Designing a minibinder against an SRP54 helical bundle protein

The target is the signal recognition particle SRP54 helical bundle domain-containing protein from Sandaracinus sp.

Target sequence: MKGRLVKVFGAERGGKVFEEVLGKLGLAELADPDDEMRFADELIGGGGLMEAIGRSLRVRALLRGAKG

Starting binder: SEEFEMTEEEEVKALKELLKLAKELRKKVKKLRKKHPVGALDIFLEMLDSLIKKGKKQEVKAKHIQEIMNDIEKAAEIIEKHIEELEKEAAAQ

Co-folded model of the target and the binder:
């Protein structure tokens, strides 16, 4: 996930978004598909390209067994 | 998805209909990828292939297939609009 944000928004801004959303959710990492769902929902709320990234992550989480 | 759980028979019927629609969405994304050959659309095609395989094996619920398809369609639309805006800006220079 961090890599997609870095690719779209650059290393500094993409990394900052990644850490800020993890911090907001109280997560150290995104290992659990349900935590990936929570992270994705935050990105979707951001709109624009952030929403596109978030929807892609949500799809991945659902395919990996997130309960929704 | 409805607030009541579906029976197994209803689930199988819904899965078959949604898989038909997933194959049609895959064709739409494939056409968009041909017009705009970007890596994000390759990823969406891989996700749709995985979805169709898992759906055939009943390893994913019908409600999740519908959510996945909606997410892919909306994300692909956003990417298409973004690319077309960049192309318009480049052409205007």
């Amino acid at each position: 996930m961090k890599g997609r944000l870095v690719k779209v928004f650059g290393a500094e801004r993409g990394g900052k978004v990644f850490e800020e959303v993890l911090g907001k959710l109280g997560l150290a990492e995104l290992a659990d598909p349900d935590d990936e769902m929570r992270f994705a929902d935050e990105l979707i709320g951001g709109g624009g390209l952030m929403e596109a990234i978030g929807r892609s992550l949500r799809v991945r989480a659902l395919l990996r067994g997130a309960k929704g | 998805s409805e607030e009541f759980e579906m029976t197994e028979e209803e689930e199988v019927k819904a899965l078959k209909e949604l898989l038909k629609l997933a194959k049609e969405l895959r064709k739409k994304v494939k056409k968009l990828r041909k017009k705009h050959p970007v890596g994000a659309l390759d990823i969406f095609l891989e996700m749709l292939d995985s979805l169709i395989k898992k759906g055939k094996k009943q390893e994913v619920k019908a409600k999740h297939i519908q959510e996945i398809m909606n997410d892919i369609e909306k994300a692909a639309e956003i990417i298409e609009k973004h690319i077309e805006e960049l192309e318009k800006e480049a052409a205007a220079q």

Every structure and outcome here is a computed prediction, not a laboratory measurement.

Round 1. The variant with M to W at position 47, H to I at 64 and D to L at 71 is predicted to lose much of its affinity. Originally, binder M47 lies against target V59, R60 and L63, H64 meets target L62, and D71 forms salt bridges with target R55 and R58. Leucine cannot pair with those arginines, but the variant has no reliable placement, so its contacts are unknown. The starting binder remains the working design.

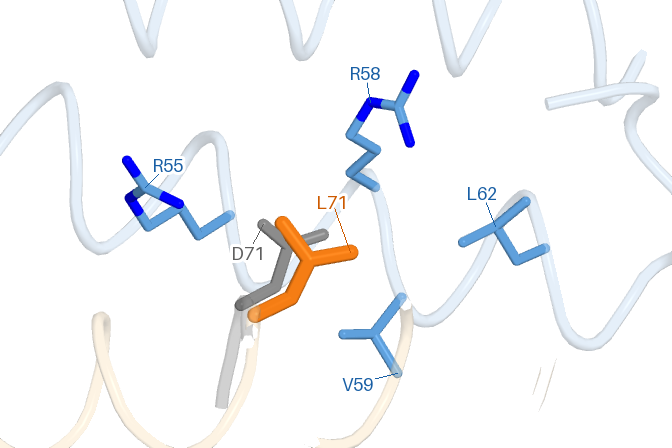
D to L at position 71 near target R55, R58, V59 and L62, with the old side chain gray, the new one orange and target residues blue. In every panel, a dashed line is a polar contact in that particular model; the discussion ignores those that don't recur across predictions.

Round 2. Were the binder to take on V to E at position 12, predicted binding would improve, and this becomes the working design. Neither residue, in helix 1, steadily touches the target. Elsewhere, binder I43, M47 and E67 gain contacts with target I53, S56 and R58, respectively, while binder I68 leaves target L62. The benefit appears indirect.

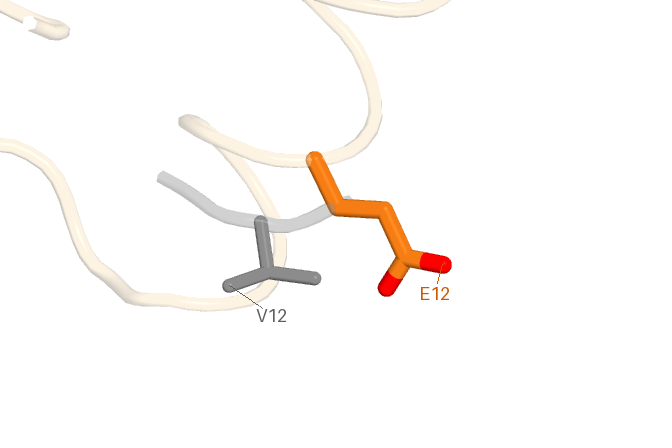
V to E at position 12, with the old binder overlaid on the new pose and no target residue nearby.

Round 3. With E to Q at position 46, I to T at 68 and I to A at 78, the binder is expected to bind far less tightly. Binder E46 had paired with target R4, I68 had covered target V59, and I78 had met target E51 and A52. The variant cannot be placed with confidence, though losing both charge and hydrophobic surface is a plausible cause.

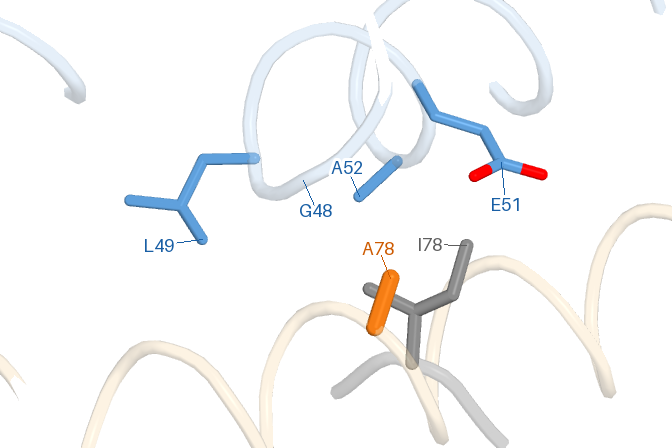
I to A at position 78 near target G48, L49, E51 and A52.

Round 4. The variant with I to Y at position 43, K to Q at 54 and H to S at 64 suffers a large loss of predicted affinity. Beforehand, binder I43 rests on target R4 and I53, K54 on target L63, and H64 on target L62. Tyrosine may be too bulky here, but no dependable pose emerges to check that.

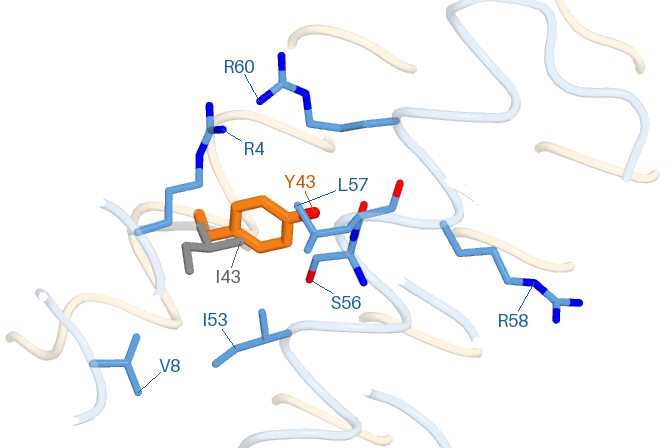
I to Y at position 43, overlaid on the earlier pose, near target R4, V8, I53 and S56.

Round 5. Were the binder to adopt E to A at position 17, I to V at 43 and K to E at 53, modelled binding would improve. All three join the working design. The smaller V43 still reaches target R4 and I53, while binder positions 17 and 53 make no steady contact. Target R60 gains packing from binder E46 and a hydrogen bond from S50, although binder D42 loses its salt bridge to target K7. No single replacement can take the credit.

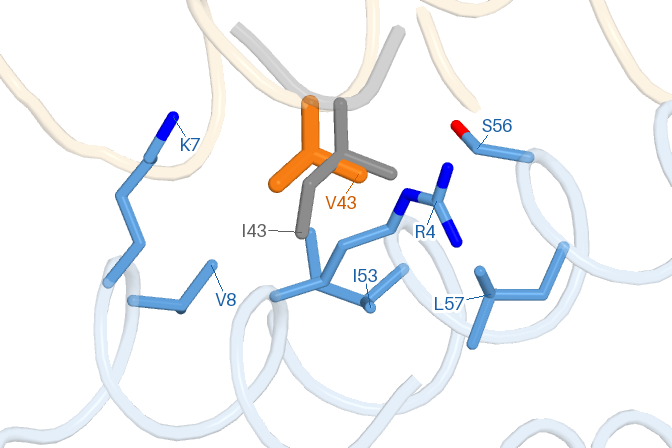
I to V at position 43 near target R4, K7, V8 and I53.

Round 6. With Q to G at position 58, the binder is expected to bind about as tightly. This loop position has no lasting target contact in either form, which probably explains its tolerance. The working design keeps glutamine.

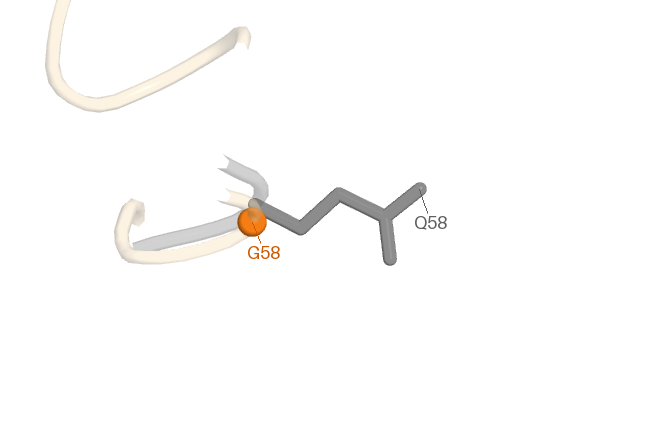
Q to G at position 58, with no target residue close enough to draw.

Round 7. The variant with D to E at position 42, L to F at 51 and K to V at 54 loses predicted affinity and is dropped. Position 42 still meets target K7, and the other two still meet target L63. However, binder V43 leaves target I53, and E46 trades packing on target R60 for new polar contacts. The altered shapes may shift how helix 2 sits.

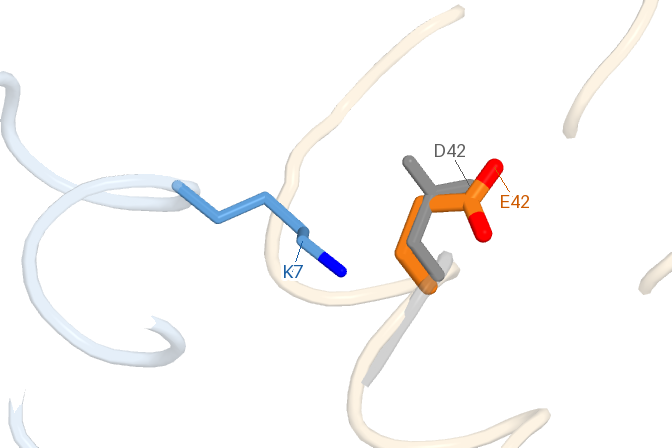
D to E at position 42 beside target K7.

Round 8. Were the binder to take on A to V at position 75, predicted binding would weaken, so alanine stays. It sits in helix 3 against target A52. Valine also reaches target R55, but binder V43 and E46 lose their packing on target I53 and R60. The branched side chain probably wedges apart closely fitting helices, so an added contact need not be a gain.

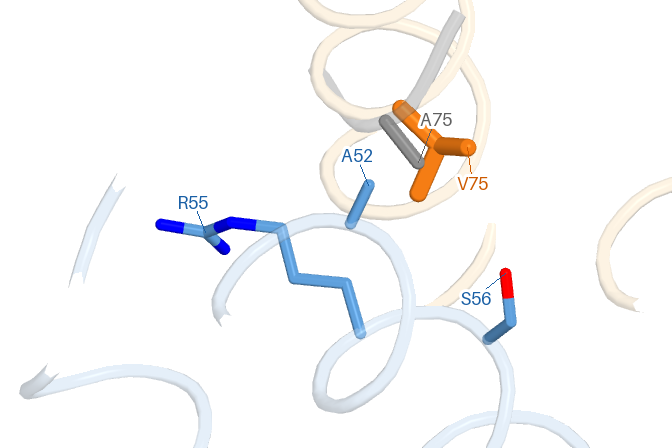
A to V at position 75 near target A52, R55 and S56.

Round 9. With G to P at position 39, A to D at 40 and K to A at 74, the binder is expected to bind far less tightly, and the set is discarded. Binder A40 had rested on target L49, whereas aspartate only grazes target R4. Position 39 loses its faint touch on target K7 and V8, while 74 still meets target R55. A charge at a hydrophobic contact and a proline in helix 2 could both contribute.

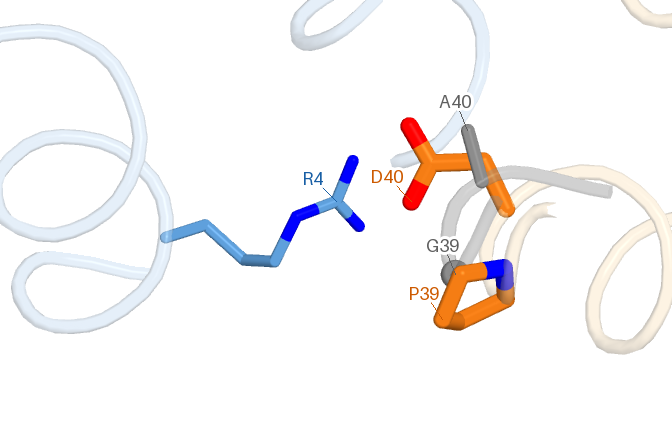
A to D at position 40 and G to P at 39 near target R4, with the old binder overlaid on the new pose.

Round 10. The variant with D to S at position 71, K to R at 74 and I to L at 79 roughly keeps its predicted affinity and is not adopted. Serine gives up the salt bridges to target R55 and R58, but binder R74 forms one with target E51, perhaps compensating. Position 79 stays against target A52.

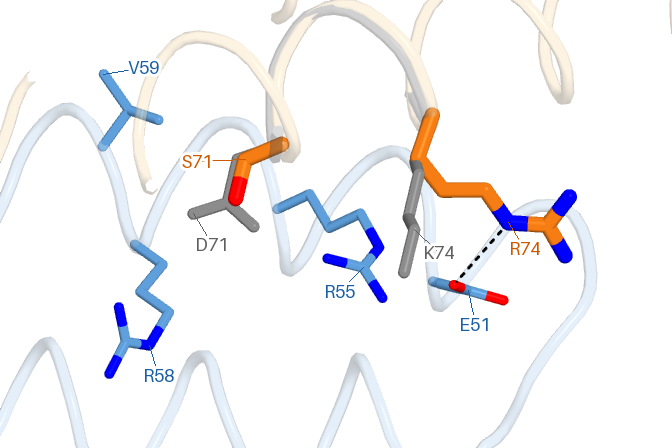
D to S at position 71 and K to R at 74 near target E51, R55, R58 and V59.

Round 11. Were the binder to adopt G to D at position 39, E to D at 46 and M to K at 47, modelled binding would fall sharply, so none is kept. Binder D39 pairs with target K7, but the shorter D46 loses target R4 and R60, and V43 loses its packing. Binder K47 brings a charge against hydrophobic target V59 and L63, which is probably costly.

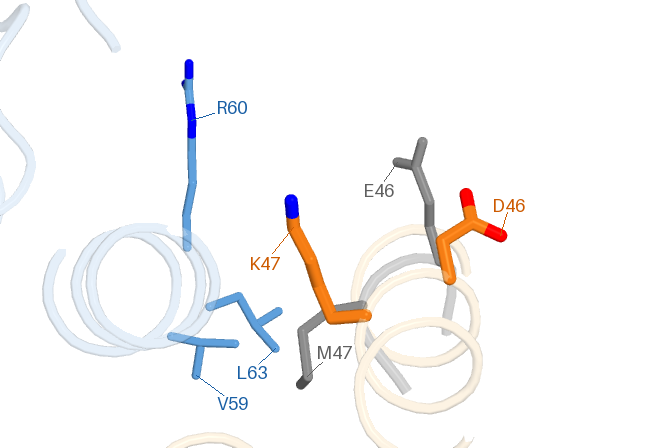
M to K at position 47 and E to D at 46 near target V59, R60 and L63, with the old binder overlaid on the new pose.

Round 12. With E to R at position 46, D to I at 71 and A to S at 75, the binder is expected to bind much less tightly, and the working design stands. Arginine puts a like charge near target R4, ending that salt bridge. Isoleucine touches target R55 and R58 without balancing their charge, and serine only brushes target A52. Removing acids from this basic surface is a likely cause.

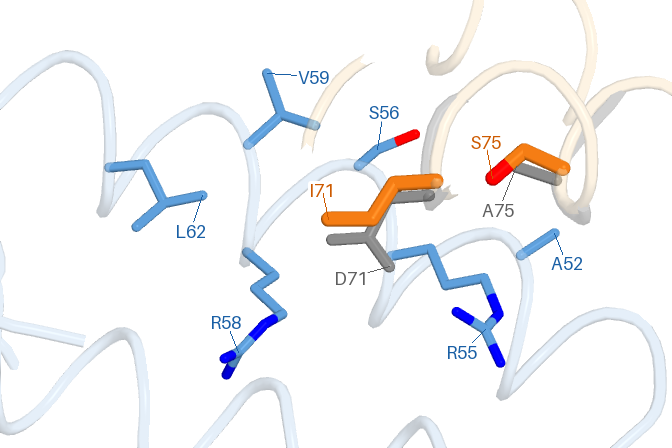
D to I at position 71 and A to S at 75 near target A52, R55, R58 and V59.

Round 13. The variant with G to A at position 39, S to A at 50 and D to N at 71 loses predicted affinity and is set aside. Binder A39 sits more firmly on target K7 and V8, but A50 lacks serine's hydrogen bond to target R60. Neutral N71 hydrogen-bonds to target R55 in place of the salt bridges. The polar losses may outweigh the added packing.

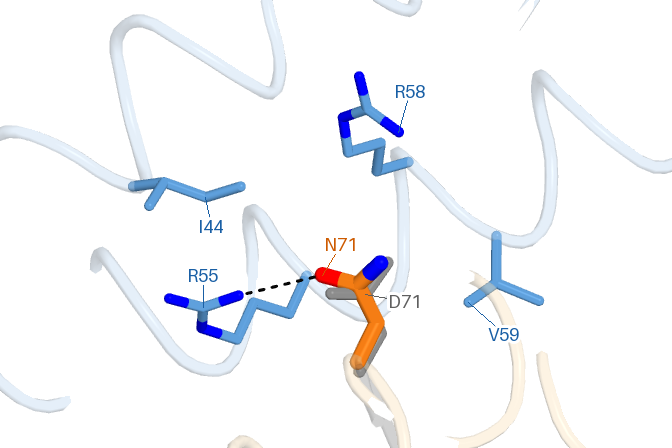
D to N at position 71 near target I44, R55, R58 and V59.

Round 14. Were the binder to take on L to V at position 51, predicted binding would hardly change, and leucine stays. Valine only skims target V59 and L63, but binder V60 and I68 gain contacts with target L63 and L62, respectively. These neighbours may make up for the shorter side chain.

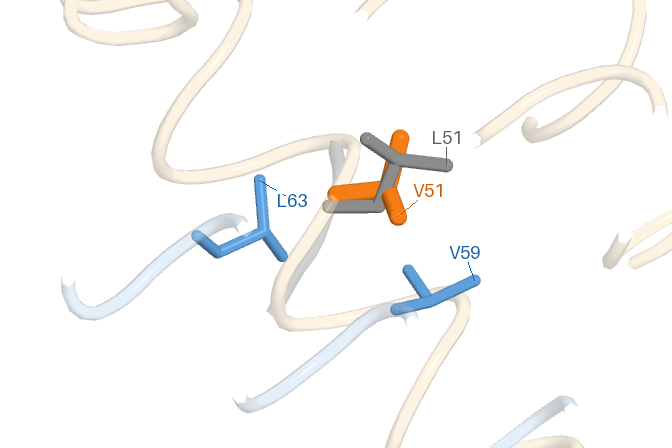
L to V at position 51 near target V59 and L63.

Round 15. With M to W at position 47, K to E at 63 and K to H at 74, the binder is expected to bind far less tightly, and none carries forward. Tryptophan hydrogen-bonds to the backbone of target S56 and histidine to target R55, while position 63 loses a faint touch on target K67. Target R60 loses its contacts with binder positions 46, 47 and 50, suggesting that the large ring disturbs helix 2, though its effect is not isolated.

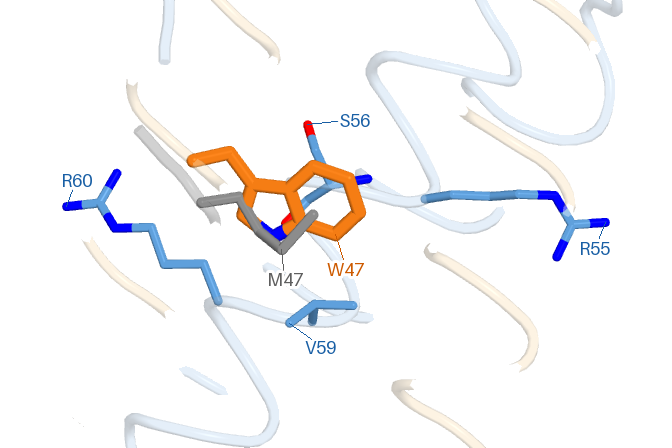
M to W at position 47 near target R55, S56, V59 and R60.

Round 16. The variant with H to D at position 64 keeps about the same predicted affinity, leaving the working design unchanged. Aspartate still lies against target L62 but lacks histidine's hydrogen bond to the backbone of target K67. That bond therefore seems dispensable.

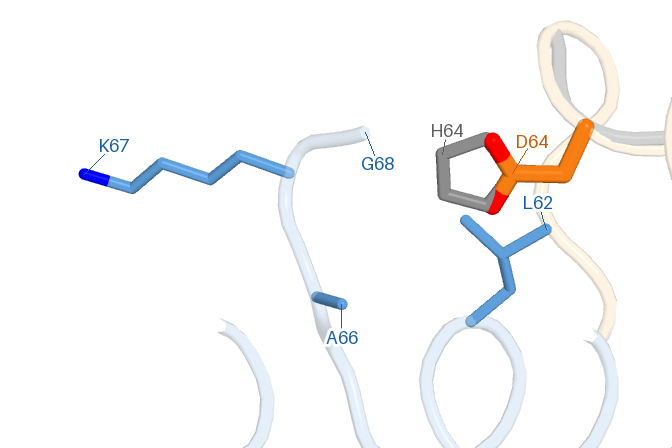
H to D at position 64 near target L62, A66, K67 and G68.

Round 17. Were the binder to adopt E to D at position 46, K to L at 54 and E to D at 67, modelled binding would weaken, so the set is dropped. Binder D46 still pairs with target R4, and L54 still meets target L63. Binder D67, however, loses the salt bridge to target R58 and scarcely reaches target L62, while M47 and S50 release target R60. Side-chain reach may matter as well as charge.

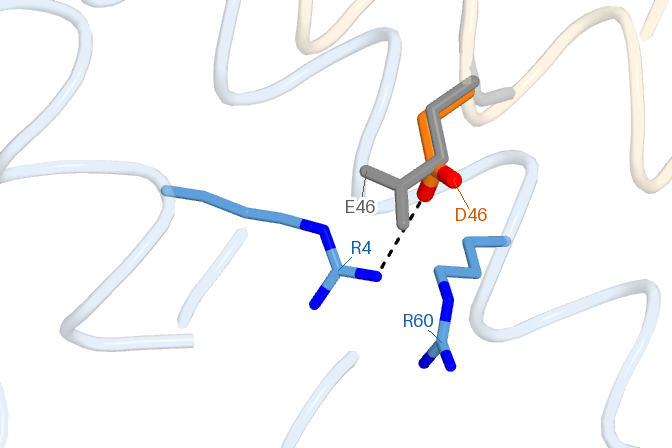
E to D at position 46 near target R4 and R60.

Round 18. With S to L at position 50, K to P at 61 and N to D at 70, the binder is expected to bind more tightly, and all three enter the working design. Leucine exchanges a hydrogen bond for packing on target R60 and L63, as binder E46 and M47 withdraw from that arginine. In the binder's loop, P61 brushes target L62 and L63, and V60 settles on target L63. Binder D70 has no steady contact. Fuller hydrophobic cover of target L63 may explain the gain, but the replacements are not tested separately.

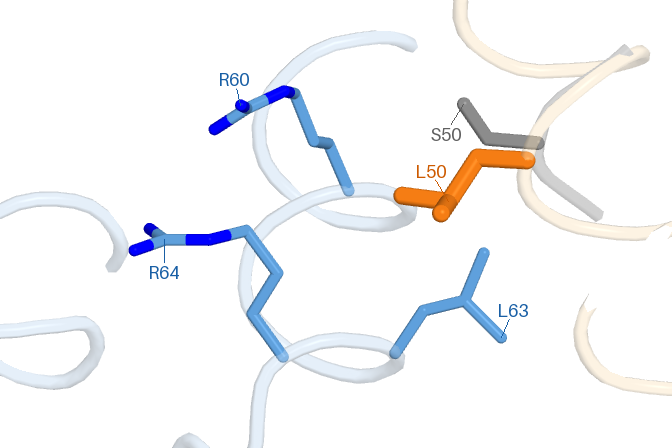
S to L at position 50 near target R60, L63 and R64.

The best design carries the replacements from rounds 2, 5 and 18. Its interface is confidently modelled, and it is predicted to bind far better than the starting binder.

Final binder: SEEFEMTEEEEEKALKALLKLAKELRKKVKKLRKKHPVGALDVFLEMLDLLIEKGKKQEVPAKHIQEIMDDIEKAAEIIEKHIEELEKEAAAQ

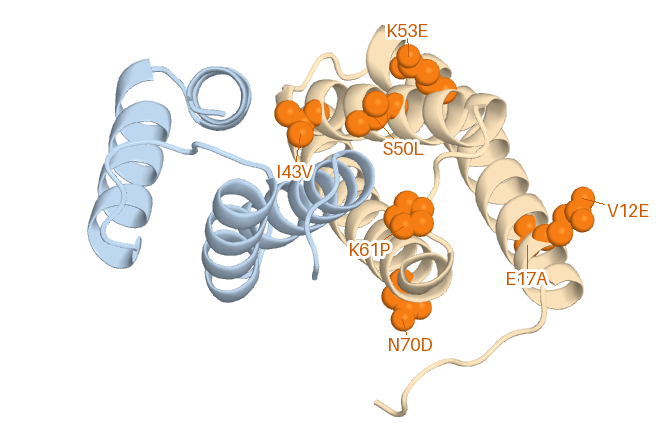
The whole final complex, with the target pale blue, the binder pale orange and side chains that differ from the start as orange spheres.

The predictions favor hydrophobic cover over target V59 and L63, supplied by binder M47, L50, L51, V60 and I68. Further along, they favor compact nonpolar residues: binder A40 against target L49, V43 against target I53, and especially A75 against target A52, flanked by binder I78 and I79.

Around this core, they favor acids that reach the target's arginines: binder E46 for target R4, E67 for target R58, and D71 for target R55 and R58. Serine at 71 is tolerated alongside binder R74 and L79, and positions 51, 58 and 64 each accept the single replacement tried.

The clearest thing to avoid is extra bulk at binder position 75. Less certainly, because these changes come in groups, the predictions disfavor tryptophan or lysine at 47, tyrosine at 43, aspartate at 40, trimming the isoleucines at 68 and 78, and shortening or removing the interface glutamates.